# Shaping a nanobody for a ferredoxin surface

A loop arginine, long and positively charged, stands out on the target, the ferredoxin subunit of a toluene monooxygenase system from Pseudomonadota. All structures and binding outcomes here come from computer prediction, not measurement.

Target: MFTKVCDESEPREGKYEVVAVNRTLMLVVWPSGGRPRAFQGMCPHAREPLADARFDGRTLTCAHHDWEFDSDGGCIKGKRCTLAEYPLKIENGEVLIDTDGVSANYLS

Starting nanobody: EVQLVESGGGVVQPGGSLRLSCAASGFTLSKYIMYWYRQAAGIERELIASIFPRGYKFYVKSVKGRFTISRDNSENTMYLQMNSLRAEDTGLYYCAKDELPSDVISDGLDYDYDYWGQGTLVTVSS

Modelled complex:
């Protein structure tokens, strides 16, 4: 089910927004030259938030362990993993995310 | 046994302030993701704020800038400072504990279960 997380005016190109659906923390990431996409807001390594990560418009860098993720959520510095991606759409001035059937990725 | 006890609710005029407390027992509060939720009459509970073990704080847009989540680890207590209160802030306020500590290596499980307190009523009316 798609749930509103923010207004369409809040995401900005080259930046990310921290949003939540219930207790699930997520990032709406808008890479430079790309489009807004929704990724899990917790590091795959542990239940550590990515919410204070650095983002240069291309690479998201975790503040705690300096793991790096590309614009597709793939880990490029750290262990091999990916950030789970959630369906995102923009309708009627709202950013909507669907968390059904998608679980956050965590390393075992 | 895990227990969460909310307190500090009351009746306040618009523009006023209240400080809610969530006293925790049976676990170390600072090792878990902790939440504040609120529930207005006829509406499902909504998340309003979170605090993470390493101190990151999340707020939904409707309260950001007006509410401050904090904790005192020596008292095993979480707080919600609510300023510039509005009529739409009226409701039952609950604290909640995430089921797993943040340092547990996850196997990808969905976290559908939380521990809740009894709630404390906040009424903002003129």
């Amino acid at each position: 089910m798609f749930t509103k997380v923010c207004d369409e005016s809040e995401p900005r190109e080259g930046k990310y927004e921290v949003v939540a659906v219930n207790r699930t923390l997520m990032l709406v990431v808008w890479p430079s030259g790309g489009r807004p996409r929704a990724f899990q807001g917790m590091c795959p390594h542990a239940r550590e938030p990515l919410a204070d990560a650095r983002f240069d418009g291309r690479t998201l860098t975790c503040a705690h362990h300096d793991w790096e993720f590309d614009s597709d959520g793939g880990c490029i510095k750290g262990k091999r993993c990916t950030l789970a991606e959630y369906p995102l759409k923009i309708e009627n001035g709202e950013v909507l995310i669907d968390t059904d059937g998608v679980s956050a990725n965590y390393l075992s | 046994e895990v227990q969460l006890v909310e307190s500090g609710g009351g009746v306040v005029q618009p523009g006023g302030s209240l400080r809610l407390s969530c006293a925790a027992s049976g676990f170390t509060l600072s090792k878990y993701i902790m939440y504040w939720y609120r529930q207005a009459a006829g509406i499902e509970r909504e998340l309003i704020a979170s605090i993470f073990p390493r101190g990151y704080k999340f707020y939904v847009k409707s309260v950001k800038g007006r509410f401050t989540i904090s904790r005192d680890n020596s008292e095993n207590t979480m707080y919600l400072q609510m300023n510039s209160l509005r009529a739409e802030d009226t409701g039952l306020y609950y604290c909640a504990k995430d089921e797993l500590p943040s340092d547990v290596i996850s196997d990808g499980l969905d976290y559908d279960y939380d521990y809740w307190g009894q709630g404390t009523l906040v009424t903002v009316s003129s």

Numbering runs sequentially along each chain, without an antibody scheme. Each variant mutates the parent sequence, meaning the best nanobody so far.

## 1. Asp98→Ile and Tyr111→Asp

The starting nanobody has no reliable pose, so what might these CDR3 mutations do?

The variant is expected to be a weaker binder. It also lacks a settled pose, leaving no contacts to explain why.

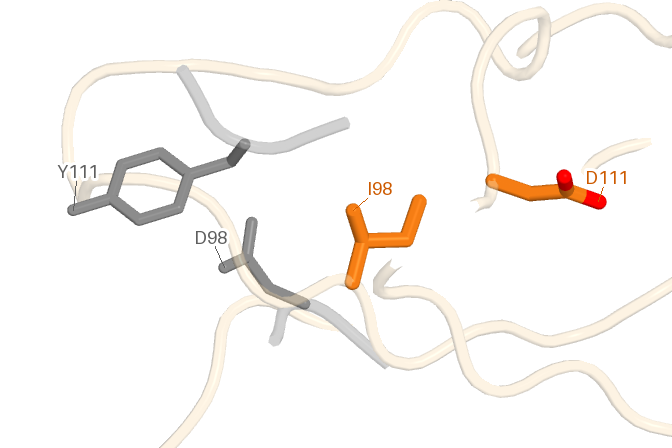
Tyr111→Asp and Asp98→Ile appear with old side chains gray and new ones orange; target residues, blue in close-ups, are too distant to draw. Throughout, dashed lines are the polar contacts of just the one model drawn; the description keeps to bonds found in a majority of the models.

## 2. Ser102→Asp and Asp112→Gln

Neither original residue has defined contacts, so does moving a negative charge along CDR3 matter?

Predicted binding is about the same, and the parent sequence stays. Asp102 lies near the target's like-charged Glu48, while Gln112 finds no lasting partner.

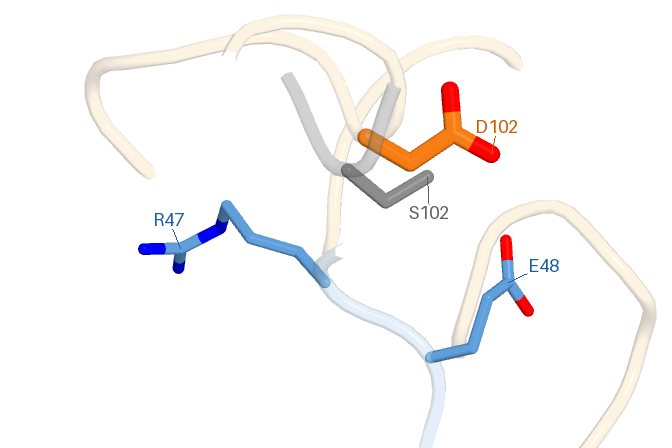
Ser102→Asp is shown with target Arg47 and Glu48.

## 3. Leu100→Ile and Asp114→Leu

What happens when these CDR3 residues, also without defined contacts, are replaced?

A stronger binder is expected, and it becomes the parent sequence. A pose emerges with Leu114 against target Arg23 and Ile100 unengaged. Leucine may suit the hydrocarbon stretch of the arginine, though neither mutation is tested alone.

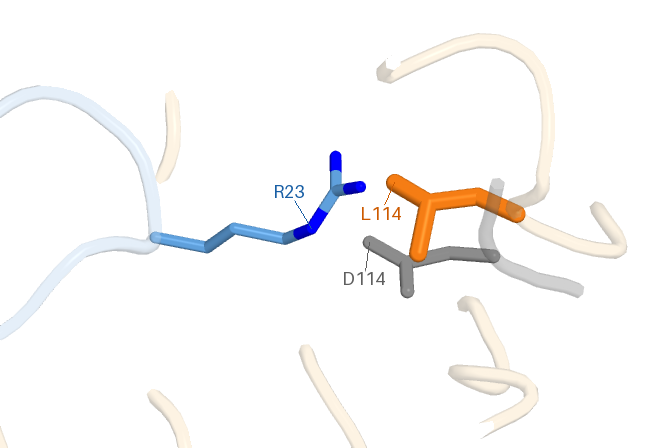
Asp114→Leu is shown with target Arg23.

## 4. Phe52→Met and Arg54→Tyr

In CDR2, Phe52 rests on target Leu25, Met42 and Pro49, and Arg54 forms a salt bridge with target Glu48. How do the replacements compare?

They are expected to give a far weaker binder, with no dependable pose. Losing a ring over a hydrophobic patch, a complementary charge, or both could be responsible.

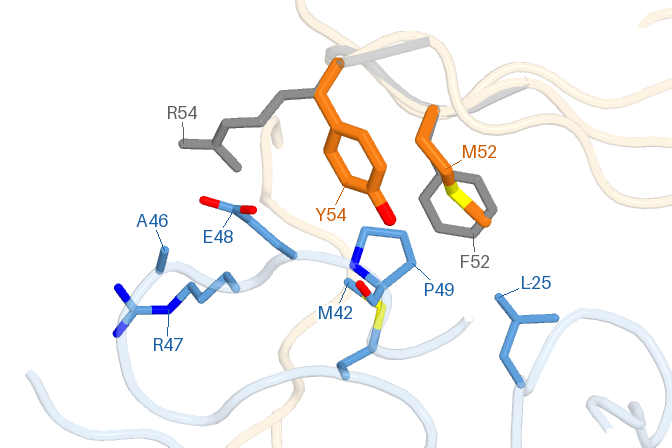
Arg54→Tyr and Phe52→Met appear with target Leu25, Met42, Glu48 and Pro49.

## 5. Asp103→Gly and Ile105→Pro

What comes of changing two CDR3 residues that make no consistent contact?

Expected binding hardly moves, so neither mutation is kept. The Gly103 backbone hydrogen-bonds to target Arg47 and Glu48, and Pro105 grazes target His45 and Ala46. Packing lost by binder Tyr35, Arg54 and Tyr56 may offset these gains.

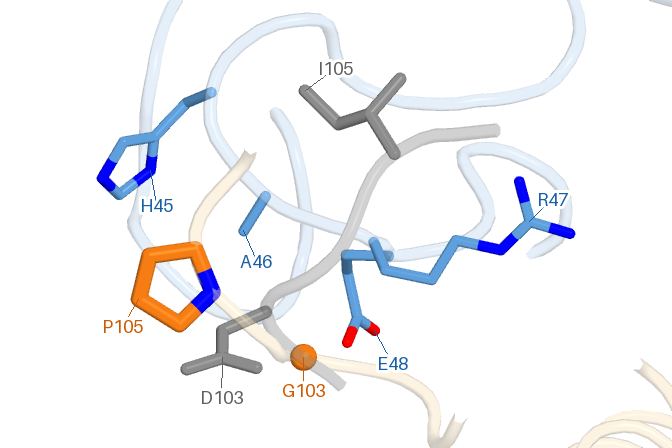
Asp103→Gly and Ile105→Pro appear with target His45 through Glu48.

## 6. Phe58→Ile and Tyr111→Leu

CDR2's Phe58 covers target Val18, Val19, Ala20 and Leu25, while CDR3's Tyr111 brushes target Arg23. What if both become aliphatic?

The expected result is a much weaker binder without a reliable pose. Either ring could matter, and the paired change cannot say which.

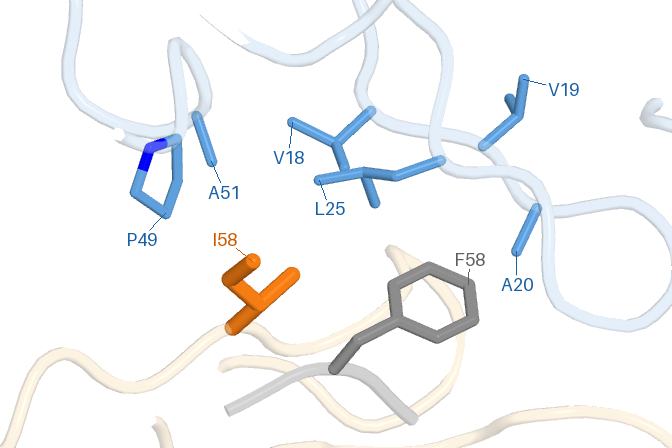
Phe58→Ile is shown with target Val18, Val19, Ala20 and Leu25.

## 7. Leu109→Gly and Asp112→Gly

Neither CDR3 residue holds a steady contact, so what does removing their side chains do?

This variant is expected to be a stronger binder and is carried forward. The Gly109 and Gly112 backbones hydrogen-bond to target Arg47 and Arg23, respectively, and binder Asp110 bonds to target Arg47 and Ala104. Glycine's flexibility probably lets the loop settle closer, although binder Arg54 loses its salt bridge.

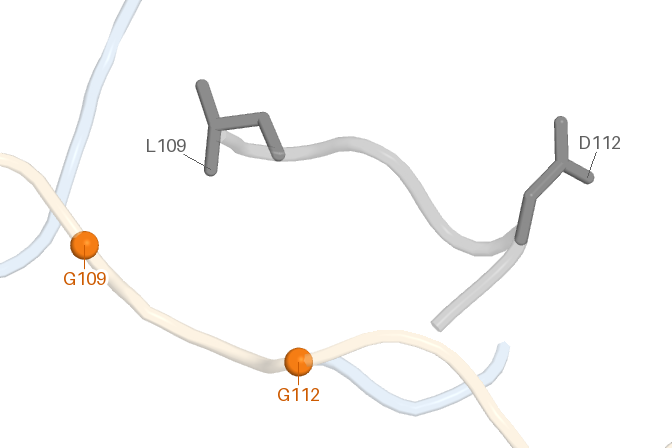
Asp112→Gly and Leu109→Gly appear with no target residue near enough to draw.

## 8. Phe58→Asn and Ile105→Pro

Phe58 lies across the target's hydrophobic strand residues, and Ile105 now meets target His45, Ala46 and Tyr106. How does replacing both turn out?

Binding is predicted to stay level, and the parent sequence stands. Asn58 retains only target Leu25, and Pro105 meets target Ser108. New packing by binder Leu47 and Tyr56 may compensate. The ring at 58 seems dispensable here, casting suspicion on Tyr111→Leu in variant 6.

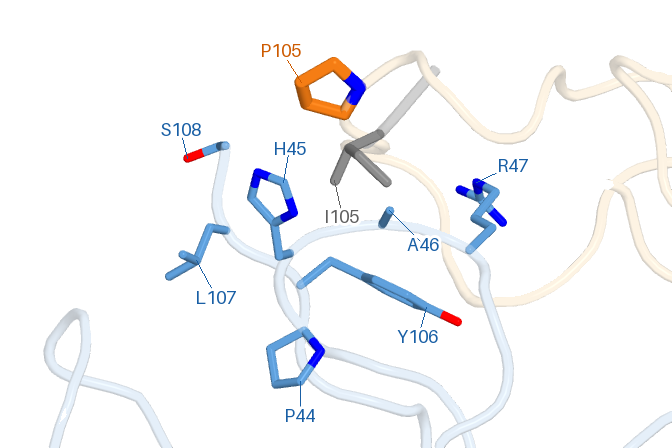
Ile105→Pro is shown with target His45, Ala46, Tyr106 and Ser108.

## 9. Ile33→Glu, Tyr111→Arg and Leu114→Asn

CDR1's Ile33 skims target Met42 and Arg47. Tyr111 packs against target Arg23 and Thr24 and bonds to the backbone of that arginine, which Leu114 also touches. What do more polar replacements bring?

A far weaker binder is expected. Glu33 pairs with target Arg47 and Asn114 bonds to target Arg23, but Arg111 sits near both arginines. Repulsion and contacts lost elsewhere plausibly outweigh the new bonds.

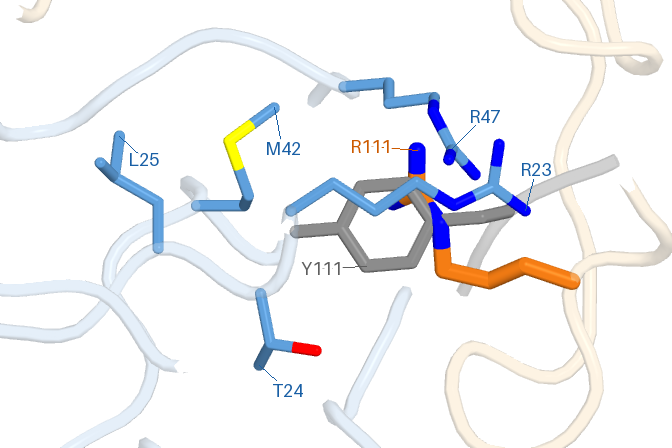
Tyr111→Arg is shown with target Arg23, Thr24 and Arg47.

## 10. Tyr111→Gln and Gly112→Glu

Both original residues hydrogen-bond with target Arg23, so how do an amide and an acid fare?

The variant is expected to be a much weaker binder, and its pose becomes uncertain. A complementary charge apparently cannot make up for losing the ring, glycine's flexibility, or both.

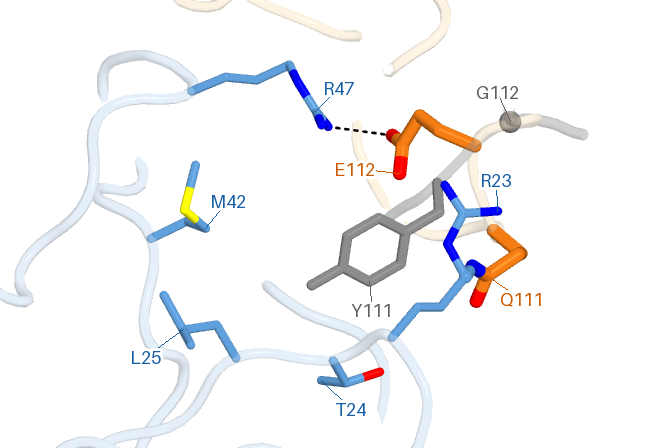
Tyr111→Gln and Gly112→Glu appear with target Arg23, Thr24 and Arg47.

## 11. Pro53→Asp and Ile105→Leu

CDR2's Pro53 leans on target Glu48, and Ile105 on target His45, Ala46 and Tyr106. What follows from these swaps?

They are expected to yield a weaker binder. Asp53 has no stable contact, perhaps because target Glu48 repels it. The Leu105 backbone bonds to target Arg47, but binder Ile100 and Ser102 release that residue.

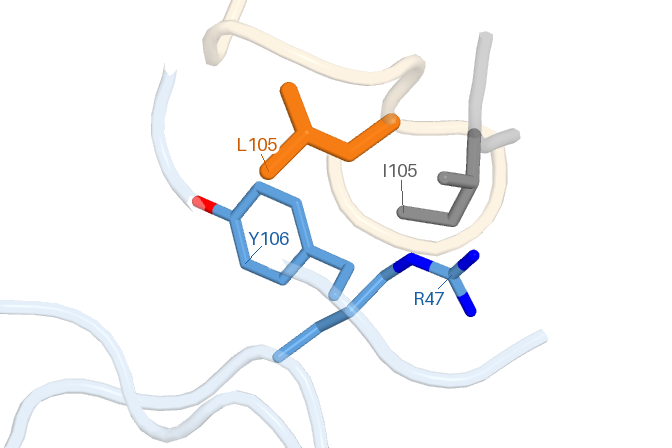
Ile105→Leu is shown with target Arg47 and Tyr106.

## 12. Tyr35→Pro, Phe52→Tyr and Asp110→Glu

CDR1's Tyr35 touches target Arg23, Phe52 covers its hydrophobic patch, and Asp110 bonds to target Arg47 and Ala104. What if all three change?

The expectation is a weaker binder. Pro35 disengages, Tyr52 misses target Leu25, and Glu110 trades target Ala104 for Tyr106. Proline may distort the nanobody's backbone, but its effect is not isolated.

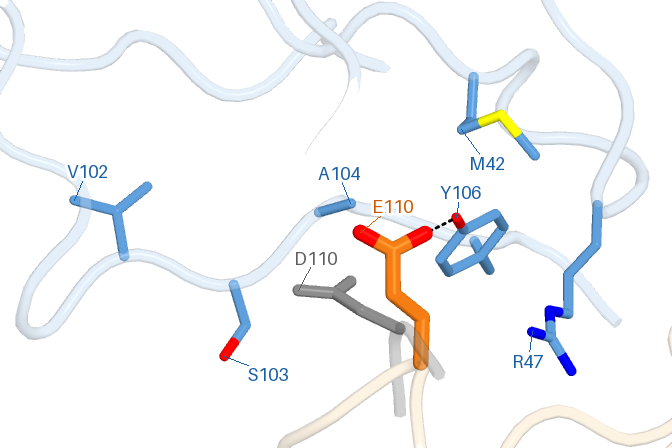
Asp110→Glu is shown with target Arg47, Ala104 and Tyr106.

## 13. Phe52→Tyr, Ser102→Ala and Asp103→Ser

Phe52 sits on the same patch, Ser102 shares a backbone hydrogen bond with target Arg47, and Asp103 is unengaged. How does this combination fare?

It is expected to be a stronger binder and becomes the parent sequence. Tyr52 keeps target Leu25, Met42 and Pro49. Ala102 and Ser103 only brush target Arg47, while binder Ile105 now packs against and bonds to it. CDR3 may fit better, though no single mutation can take the credit.

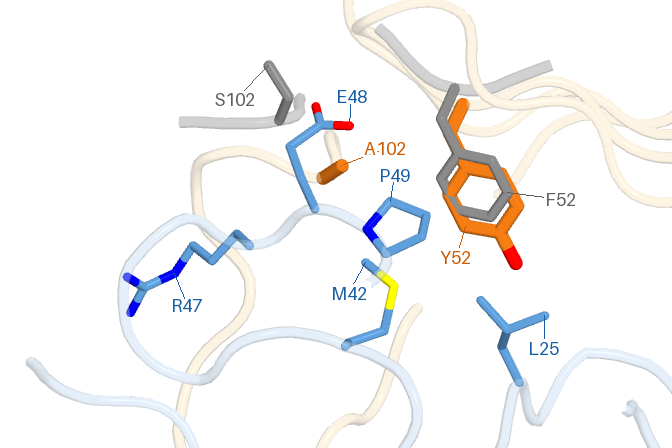
Phe52→Tyr and Ser102→Ala appear with target Leu25, Met42, Arg47 and Pro49.

## 14. Ile33→Leu, Tyr35→Arg and Ile105→Pro

Ile33 has no steady partner, Tyr35 touches target Arg23, and Ile105 engages target Arg47 and Tyr106. What does replacing them do?

A weaker binder is expected. Leu33 stays unengaged, Arg35 packs against target Arg23 and bonds to its backbone, and Pro105 moves to target Ser103. Binder Asp107 and Gly108 lose hydrogen bonds, suggesting that proline redirects this version of CDR3.

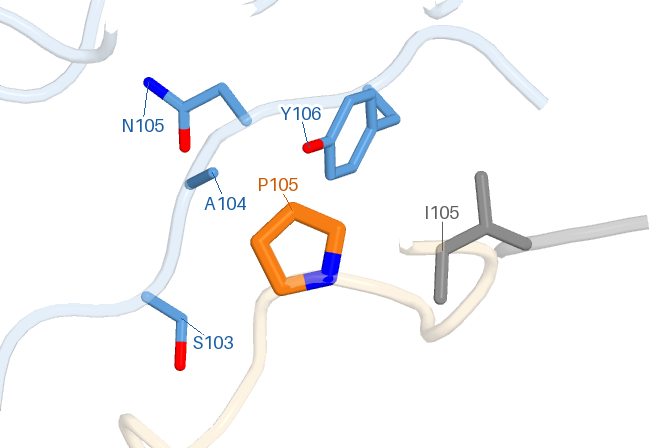
Ile105→Pro is shown with target Ser103 through Tyr106.

## 15. Tyr56→Phe and Tyr111→Glu

CDR2's Tyr56 rests on target Pro49 and Ala51, and Tyr111 now hydrogen-bonds to target Tyr106. What happens without these tyrosines?

The variant is expected to be a far weaker binder. Its pose shifts, with Phe56 keeping its partners and adding target Leu25, while Glu111 merely grazes target Arg23. Earlier variants make losing Tyr111 the likelier cause.

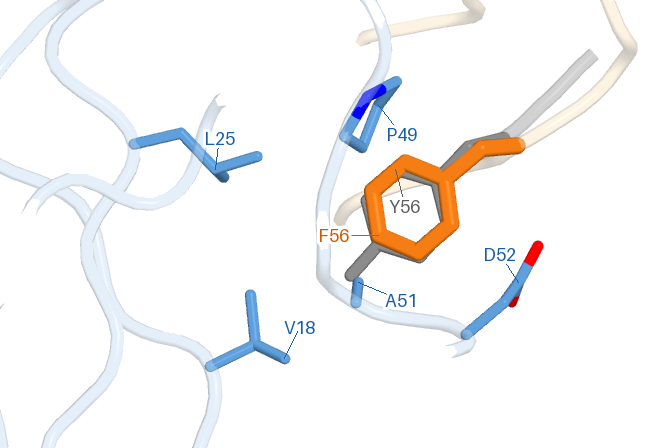
Tyr56→Phe is shown with target Leu25, Pro49 and Ala51.

## 16. Tyr52→Met, Arg54→Lys and Tyr56→Met

Both tyrosines pack around target Pro49, while Arg54 hydrogen-bonds to target Glu48 and His64. How do methionines and a lysine compare?

They are expected to make a much weaker binder, with no settled pose. Flexible chains probably cannot reproduce the rings' flat surfaces, and lysine may miss arginine's bonding geometry.

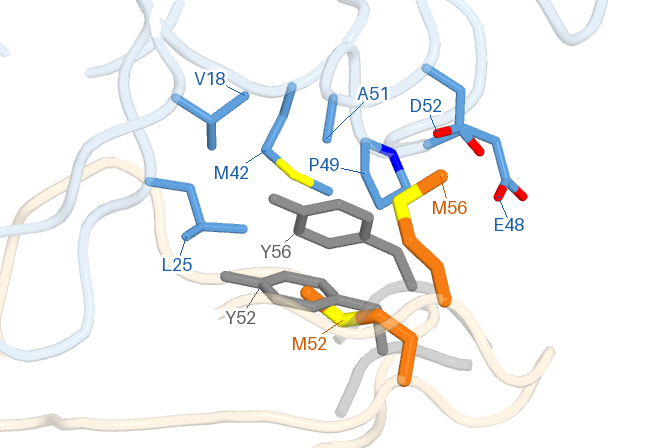
Tyr56→Met and Tyr52→Met appear with target Leu25, Met42, Pro49 and Ala51.

## What the target wants

Variant 13 is the best overall and is expected to be a far stronger binder than the start. It carries Phe52→Tyr, Leu100→Ile, Ser102→Ala, Asp103→Ser, Leu109→Gly, Asp112→Gly and Asp114→Leu.

Final nanobody: EVQLVESGGGVVQPGGSLRLSCAASGFTLSKYIMYWYRQAAGIERELIASIYPRGYKFYVKSVKGRFTISRDNSENTMYLQMNSLRAEDTGLYYCAKDEIPASVISDGGDYGYLYWGQGTLVTVSS

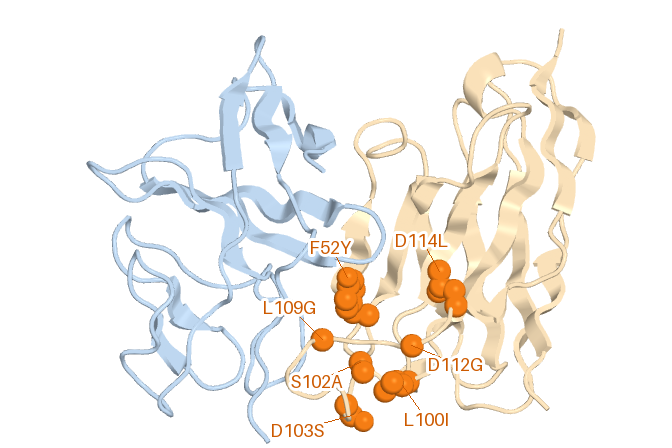
The final complex shows the target in pale blue, the binder in pale orange and mutated side chains as orange spheres.

The predictions favor aromatic rings at binder positions 52 and 56, over the target's hydrophobic surface around Pro49, with binder Arg54 reaching target Glu48 and His64. Binder Phe58 covers the target strands but appears more negotiable. In the framework, Tyr37 and Leu47 meet target Asn22, and Lys61 pairs with target Asp7 and Glu10.

Around target Arg23, the favored arrangement combines packing from binder Tyr35 and Leu114 with a salt bridge from Asp98. CDR3 does best with glycines at 109 and 112, Ile105 against target Arg47 and Tyr106, and tyrosine at 111. Every variant replacing that tyrosine is predicted to be weaker, though none changes it alone.

With the same caution about combined mutations, the predictions disfavor methionine at binder position 52, losing the ring at 35, and placing like charges beside the target's arginines or Glu48.